# Minibinder variants against a Hyphomicrobiales DNA ligase

A phenylalanine on a loop, with a valine beside it, gave this site a distinctive hydrophobic patch among glycine-rich stretches and polar side chains. The target was the ATP-dependent DNA ligase from Hyphomicrobiales, possibly a single domain of it.

Target sequence: MQSEAFFIVGYEMSSVFSAGFGLLVLGAYRGADLVHVGSVGTGFKEAEAVRLRKMLDKLRWKRKQPPLPYSGGADVVWVEPTLIAEIEFRAWTADGKLRHPSYKGLRERQDNADVFRLD

Starting binder, 90 residues: SNLTPRERREIEAIVDREGRAMLRDYYRQVDAIRARGGSQDEVYEAADRAQKERFGLAVRLEDPFDVLDDDAYRFIAKVEREVVRERRAQ

Backbone model:
């Protein structure tokens, strides 16, 4: 198991768990470019997901173009990449994605020093 | 990932069976909680259990079929939408 910090760049709505979200979408920088590294759907309680969604809704991405290239589901609500999540995961896939990611919590600081970078 | 048509059908069958069973159990619990005037916290606890099962299903799809977590969740989300649609139609 590995642990790293990533930016939250959006969330996907859940048709079942509609008070919160189904997934958090995660990003990391390669140079100046934000890159999708995976999505996490576990490690948060539903009450926590509801509270986090309210925080994310205050950080809505303002542009039509997503903040990173994304080939996943169409129901993503994009946010400014400012909140940082601690993520536990098994490995990196050959395609540069997180395998079996689990949410461990938010970092309180906006300090990017220990946020994982792809370069 | 590069799923063959056969692999896709196998994934869809697993998710249809196991995902539907999980969600029907979840809704049974929620309906029972609400029928007896249970709290929102009790509903959240049922959601927490369902989401753990959902993660376990995603892992089971990823390991043998080389499906990334995002791809596994797309199959699961499709079944979730179907179950919700069926529930609303009743």

All structures were predicted, and each verdict on binding was computed from the modelled interface rather than measured. Every mutation was made in the current lead, the best binder so far, and compared with it.

## Trial 1: L to E at position 23

Binder L23, in helix 1, rested against target V16. Changing it to glutamate was predicted to be strongly deleterious, and the variant could not be placed reliably on the target. A carboxylate was probably a poor partner for the nonpolar valine.

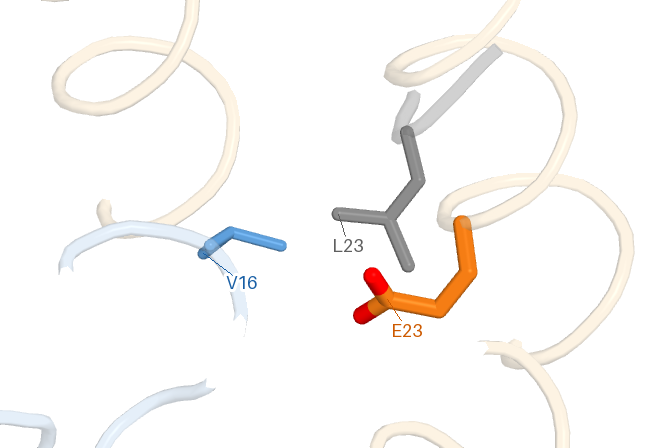
L to E at position 23 near target V16, with the old side chain gray, the new one orange and target residues blue, as in all close-ups. The close-ups each come from a single predicted structure, whose polar contacts are dashed; the text follows the consensus of the predictions, so the two can differ.

## Trial 2: Q to M at position 51

Methionine replaced the helix 2 glutamine that touched target F17 and hydrogen-bonded to target E46. The mutation was predicted to be highly deleterious. The binder shifted, with M51 lying against target T42, and binder L23 lost target V16. Methionine has similar reach but no amide, which suggested that this position needed hydrogen bonding.

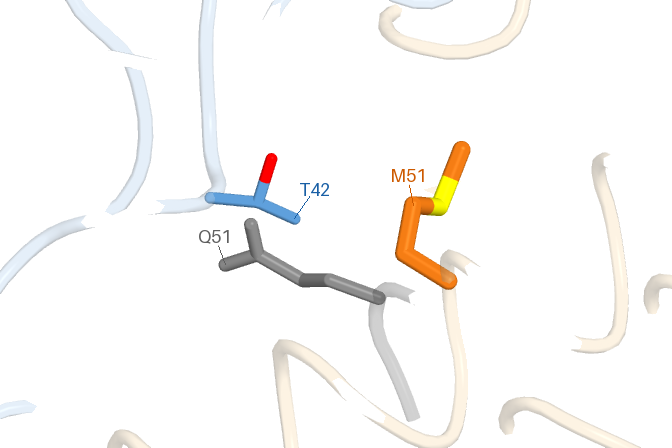
Q to M at position 51 beside target T42, with the old binder laid onto the new pose.

## Trial 3: R to H at position 54

Binder R54, in helix 2, hydrogen-bonded to the backbone of target G22. Histidine in its place was predicted to be severely deleterious. No dependable complex emerged, perhaps because the shorter side chain could not reach that backbone.

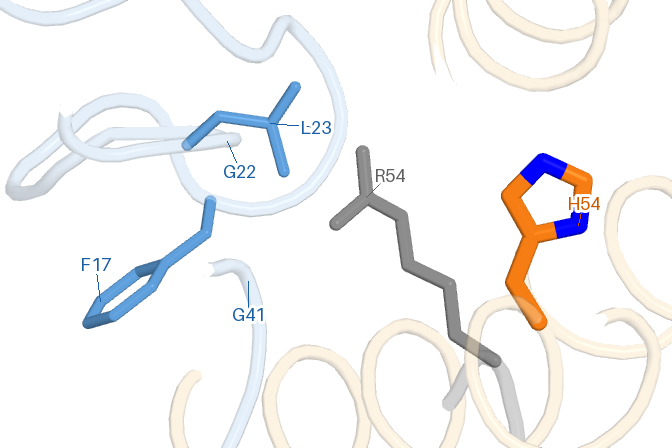
R to H at position 54 among target F17, G22, L23 and G41.

## Trial 4: Y to D at position 44

Aspartate took the place of a helix 2 tyrosine that lay across target E46, A47 and V50. This was predicted to be neutral, and the tyrosine stayed. D44 touched only E46, while farther away binder E62 lost its salt bridge to target R99 and binder L68 left target T93. The contacts did not explain why these losses were tolerated.

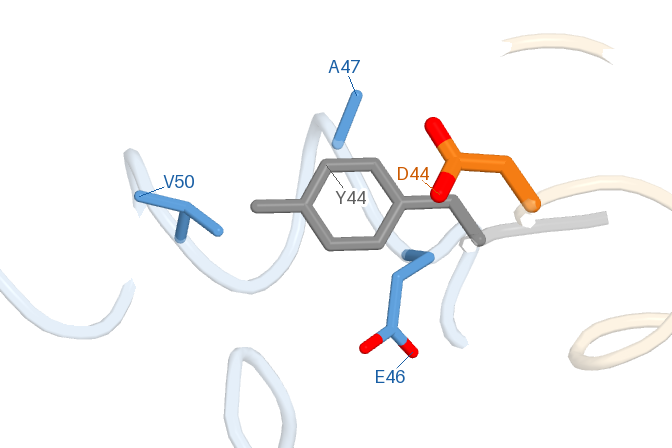
Y to D at position 44 facing target E46, A47 and V50.

## Trial 5: R to A at position 74

In helix 3, binder R74 leaned on target G72. Trimming it to alanine was predicted to be strongly deleterious and left the binding mode uncertain. One contact seemed too little to account for this, so the arginine's length or charge may have mattered in other ways.

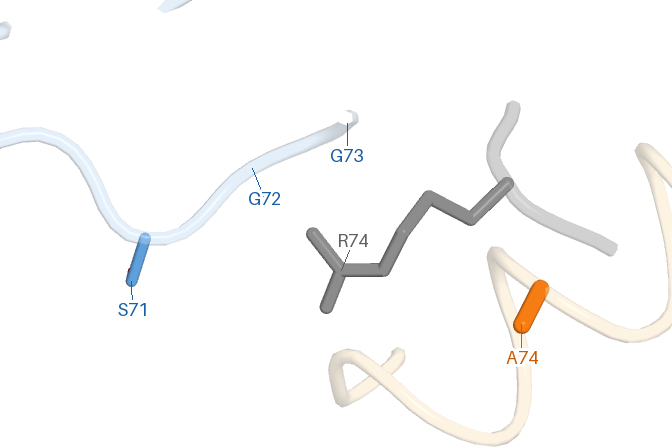
R to A at position 74 near target S71, G72 and G73, with the variant laid onto the earlier pose.

## Trial 6: Q to F at position 51

This trial put phenylalanine where binder Q51 met target F17 and E46. It was predicted to be deleterious by a wide margin, with no trustworthy placement of the binder. Although a ring might have paired with F17, the added bulk and missing amide probably outweighed any such gain.

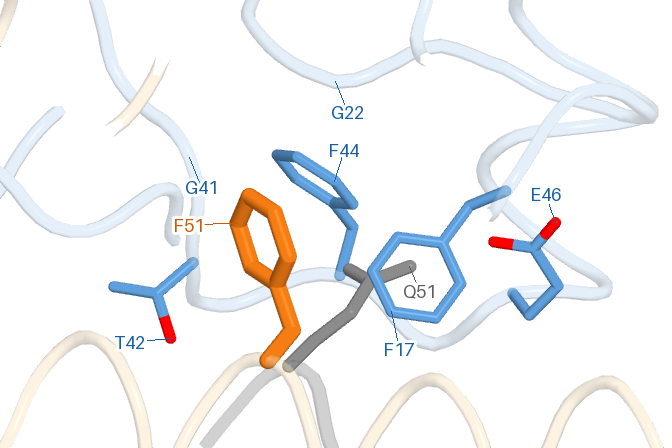
Q to F at position 51, laid onto the earlier pose, among target F17, G22, G41, T42, F44 and E46.

## Trial 7: D to Y at position 48

Binder D48, in helix 2, sat against target K45 and hydrogen-bonded to the backbone of target E46. A tyrosine here was predicted to be highly deleterious. The model found no convincing complex. A small carboxylate suits a backbone amide at the start of a helix, especially beside a lysine, and tyrosine probably could not fill that role.

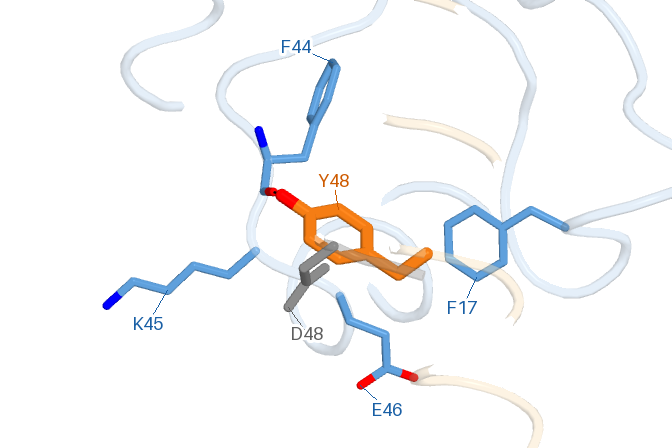
D to Y at position 48 near target F17, F44, K45 and E46.

## Trial 8: A to L at position 50

Leucine replaced the helix 2 alanine that touched target F17. The mutation was predicted to be strongly beneficial, and the variant became the current lead.

L50 also contacted F17, while binder Y26 and Q51 let go of that ring. Q51 gave up its hydrogen bond to target E46 and made new ones to target T42 and the G43 backbone. The larger side chain probably covered F17 better, and may also have steered the glutamine toward the neighboring loop.

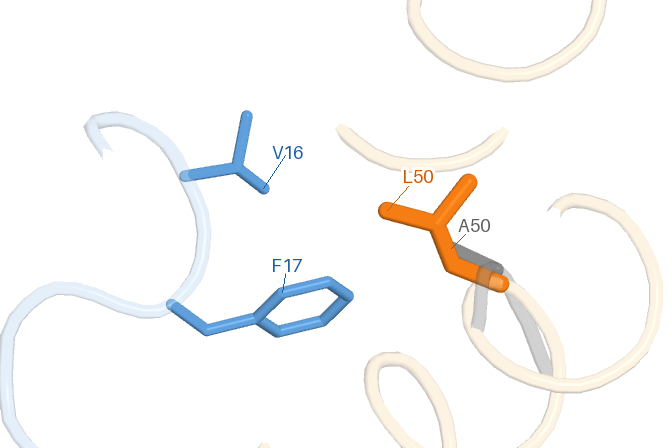
A to L at position 50 beside target V16 and F17.

## Trial 9: R to H at position 74

Binder R74 still touched target G72 in the current lead. Exchanging it for histidine was predicted to be deleterious. The binder adopted a different pose, in which H74 had no consistent partner. Like alanine, histidine is shorter than arginine and mostly uncharged, so either reach or charge could have been missing.

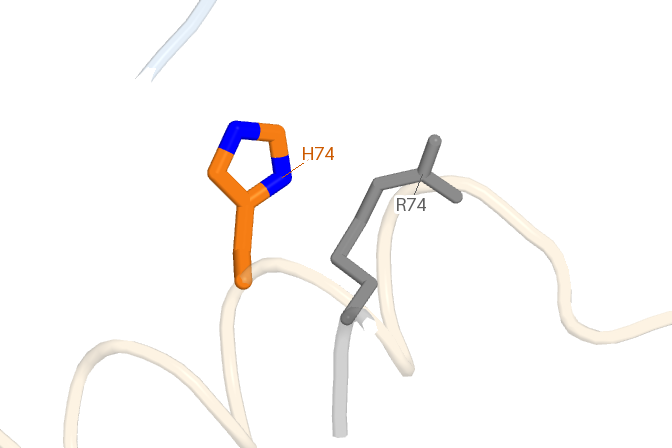
R to H at position 74, with the old binder laid onto the new pose and no target residue close enough to draw.

## Trial 10: Y to V at position 44

Binder Y44, spanning target E46, A47 and V50, was changed to valine. The effect was predicted to be severely deleterious. V44 only grazed E46, and binder Q51 lost its bonds to target T42 and G43. Losing the ring was an incomplete explanation, since aspartate had been tolerated in the starting design. Valine's poor fit in helices, or the different background with L50, may have contributed.

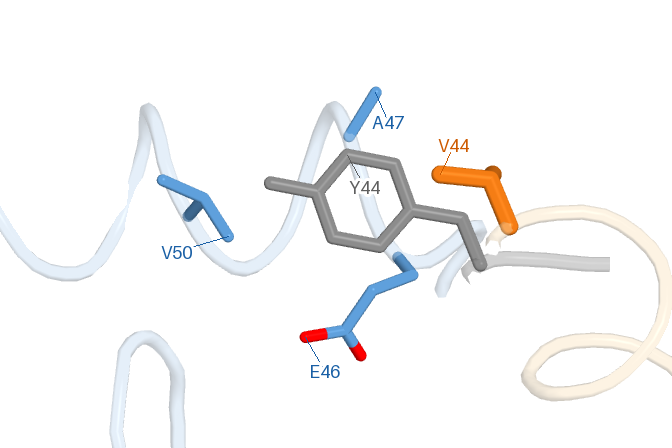
Y to V at position 44 opposite target E46, A47 and V50.

## Trial 11: F to R at position 55

Binder F55, in helix 2, lay against target T42 and H100. Arginine there was predicted to be neutral and was not carried forward. R55 kept the T42 contact, and binder E62 settled against H100, possibly compensating for the ring. Binder Q51 lost its bonds to target T42 and G43 here too, so those bonds alone probably did not explain the benefit of L50.

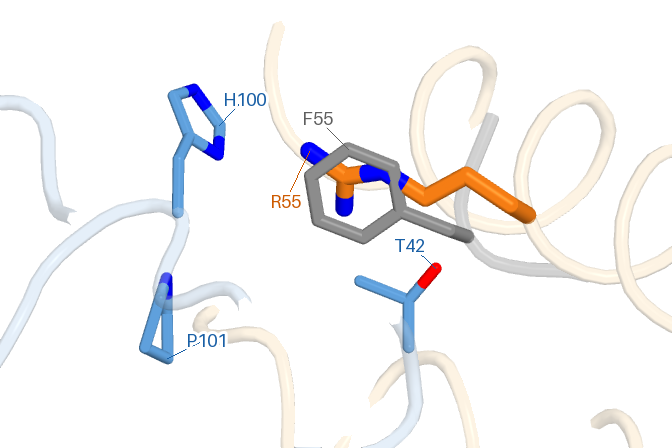
F to R at position 55 near target T42, H100 and P101.

## Trial 12: L to F at position 23

Phenylalanine replaced the binder leucine next to target V16. This mutation was predicted to be neutral, leaving the current lead unchanged. F23 kept the contact with V16, and binder Y27 joined it. Taken with the glutamate result, this suggested that nonpolar character mattered more here than exact shape.

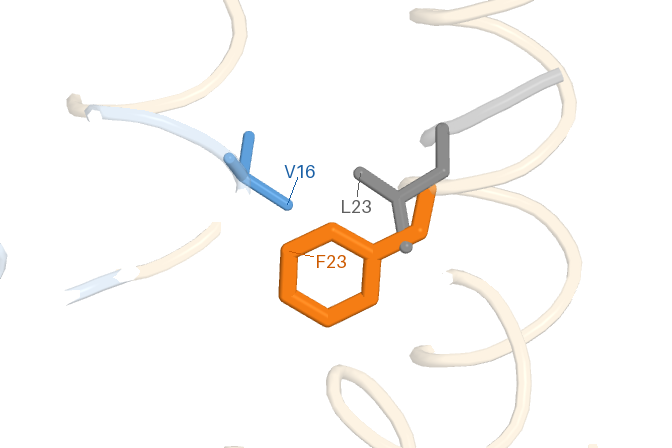
L to F at position 23 beside target V16.

## Trial 13: Q to I at position 51

In the current lead, binder Q51 touched target T42 and F44, hydrogen-bonding to T42 and to the backbones of G43 and F44. Isoleucine was predicted to be strongly deleterious in its place, and gave no reliable binding mode. Like methionine and phenylalanine, it could not reproduce the amide's hydrogen bonds, the likeliest common cause.

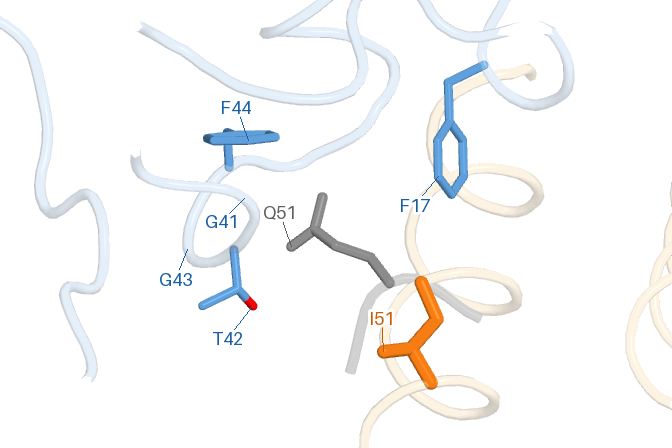
Q to I at position 51, laid onto the earlier pose, among target F17, G41, T42, G43 and F44.

## Trial 14: F to N at position 55

The binder phenylalanine contacting target T42 and H100 became asparagine. The change was predicted to be neutral, and F55 was retained. N55 still touched T42, binder E62 moved against H100, and binder R74 hydrogen-bonded to target Y70. Binder Q51 again traded target T42 and G43 for F17. An aromatic ring appeared to be optional at position 55.

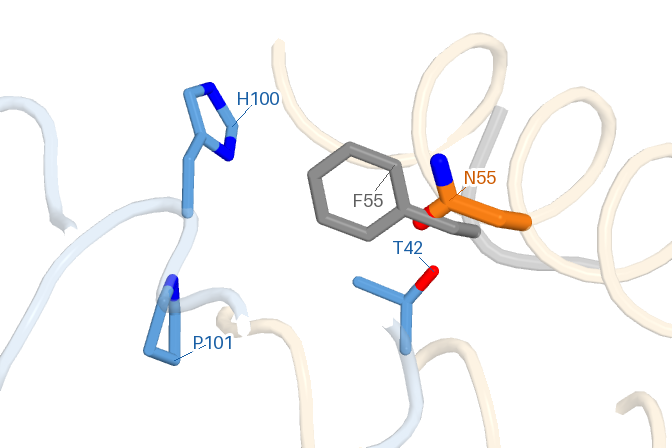
F to N at position 55 near target T42, H100 and P101.

## Trial 15: R to N at position 81

Binder R81, in helix 3, made only glancing contact with target S15. Mutation to asparagine was predicted to be highly deleterious, and the binder's placement became uncertain. The contacts did not explain so large an effect, though asparagine may have weakened the helix.

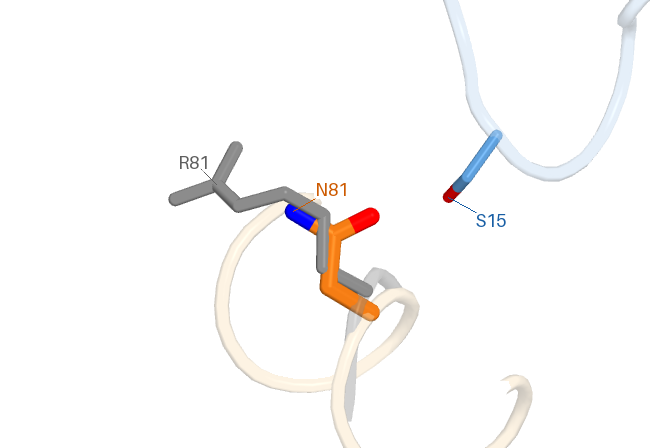
R to N at position 81 near target S15, with the variant laid onto the earlier pose.

## Trial 16: D to Y at position 48, with L50 present

Binder D48 still touched target K45 and bonded to the E46 backbone when tyrosine was tried in the current lead. It was again predicted to be strongly deleterious. Y48 lay against target F44 and K45 without the backbone bond, and binder Y44 lost target A47 and V50. The bulky ring probably both removed a polar anchor and pushed its neighbors off the target helix.

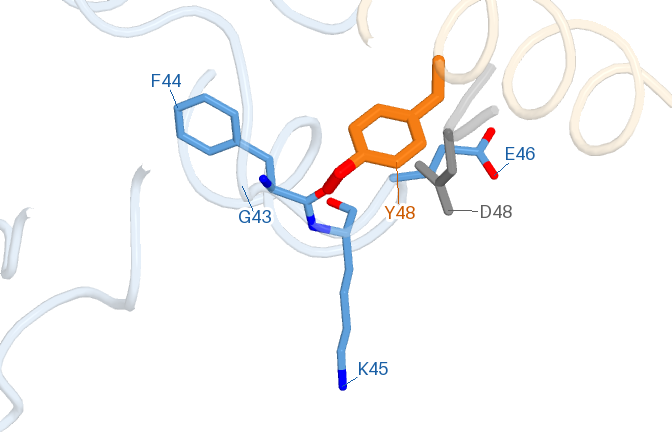
D to Y at position 48 alongside target G43, F44, K45 and E46.

## Trial 17: L to V at position 50

Binder L50, in contact with target F17, was shortened to valine. This was predicted to be deleterious. The valine still reached F17, but binder Y26 and Q51 returned to the ring, and Q51 swapped its bonds to target T42 and G43 for the earlier one to E46. The resemblance to the alanine design suggested that leucine's extra reach was what counted.

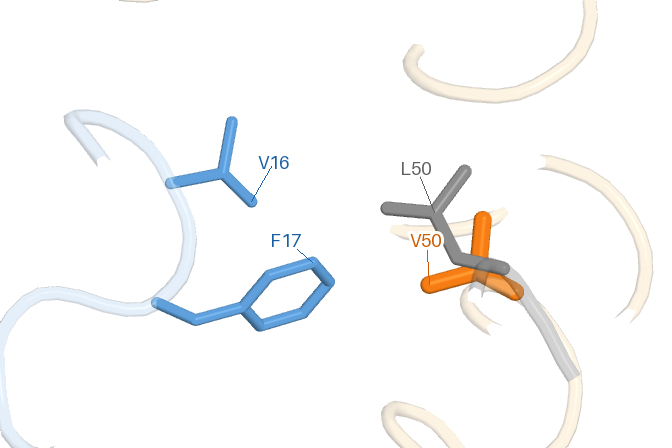
L to V at position 50 beside target V16 and F17.

## Trial 18: E to V at position 62

Binder E62, late in helix 2, only brushed target R99 and H100 in the current lead. Valine there was predicted to be beneficial and was kept. V62 nestled against both residues, and binder D69 gained a contact with R99 and a further hydrogen bond to H100, although binder Y73 lost target G41. With the starting design's E62 salt bridge already absent, a compact nonpolar group probably fitted these side chains better.

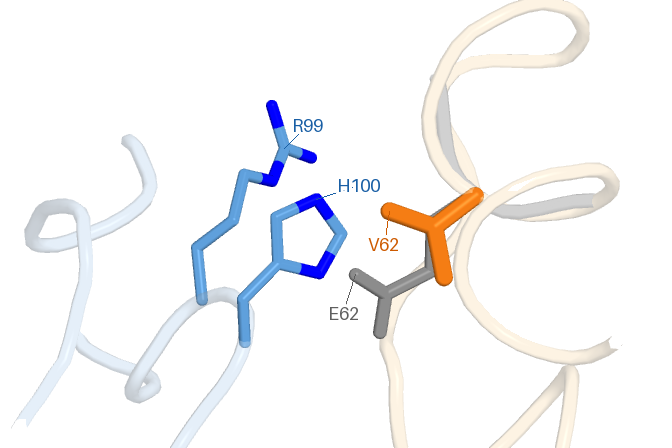
E to V at position 62 beside target R99 and H100.

## The best design

The best variant carried A to L at position 50 and E to V at position 62. Its predicted binding ranked far above that of the start, and its interface was modelled with confidence.

Final sequence: SNLTPRERREIEAIVDREGRAMLRDYYRQVDAIRARGGSQDEVYEAADRLQKERFGLAVRLVDPFDVLDDDAYRFIAKVEREVVRERRAQ

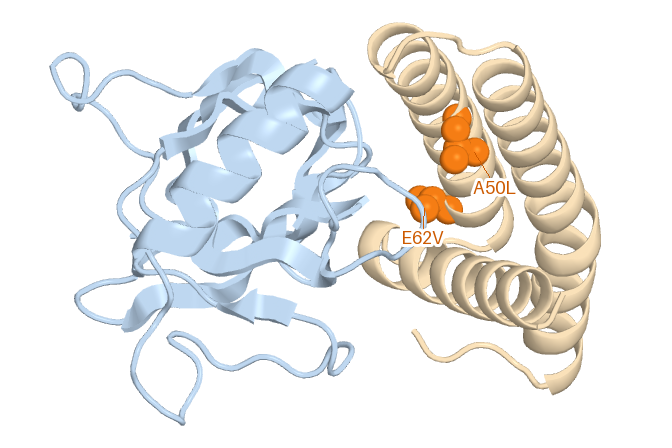
The whole final complex, with the target pale blue, the binder pale orange and the side chains changed at positions 50 and 62 as orange spheres.

## What this target wanted from a binder

The predictions favored nonpolar cover for target V16 and F17. Leucine at binder position 50 outranked alanine and valine, and position 23 accepted leucine or phenylalanine but not glutamate. Against target R99 and H100, valine was preferred to glutamate at position 62.

Along the target's backbone, the predictions favored polar side chains on helix 2: binder D48 for target E46, Q51 for the loop from T42 to F44, and R54 for G22. They argued against tyrosine at 48, hydrophobic residues at 51 and histidine at 54. Binder D63 and D69 also hydrogen-bonded to target H100, and binder D70 to target H36 and S39, but these positions were not varied.

Position 55 was permissive, taking phenylalanine, arginine or asparagine, while position 44 tolerated aspartate in one background and disfavored valine in another. Arginine was favored at 74 and 81 despite sparse contacts, so a light touch on the target did not mean that a residue could be freely replaced.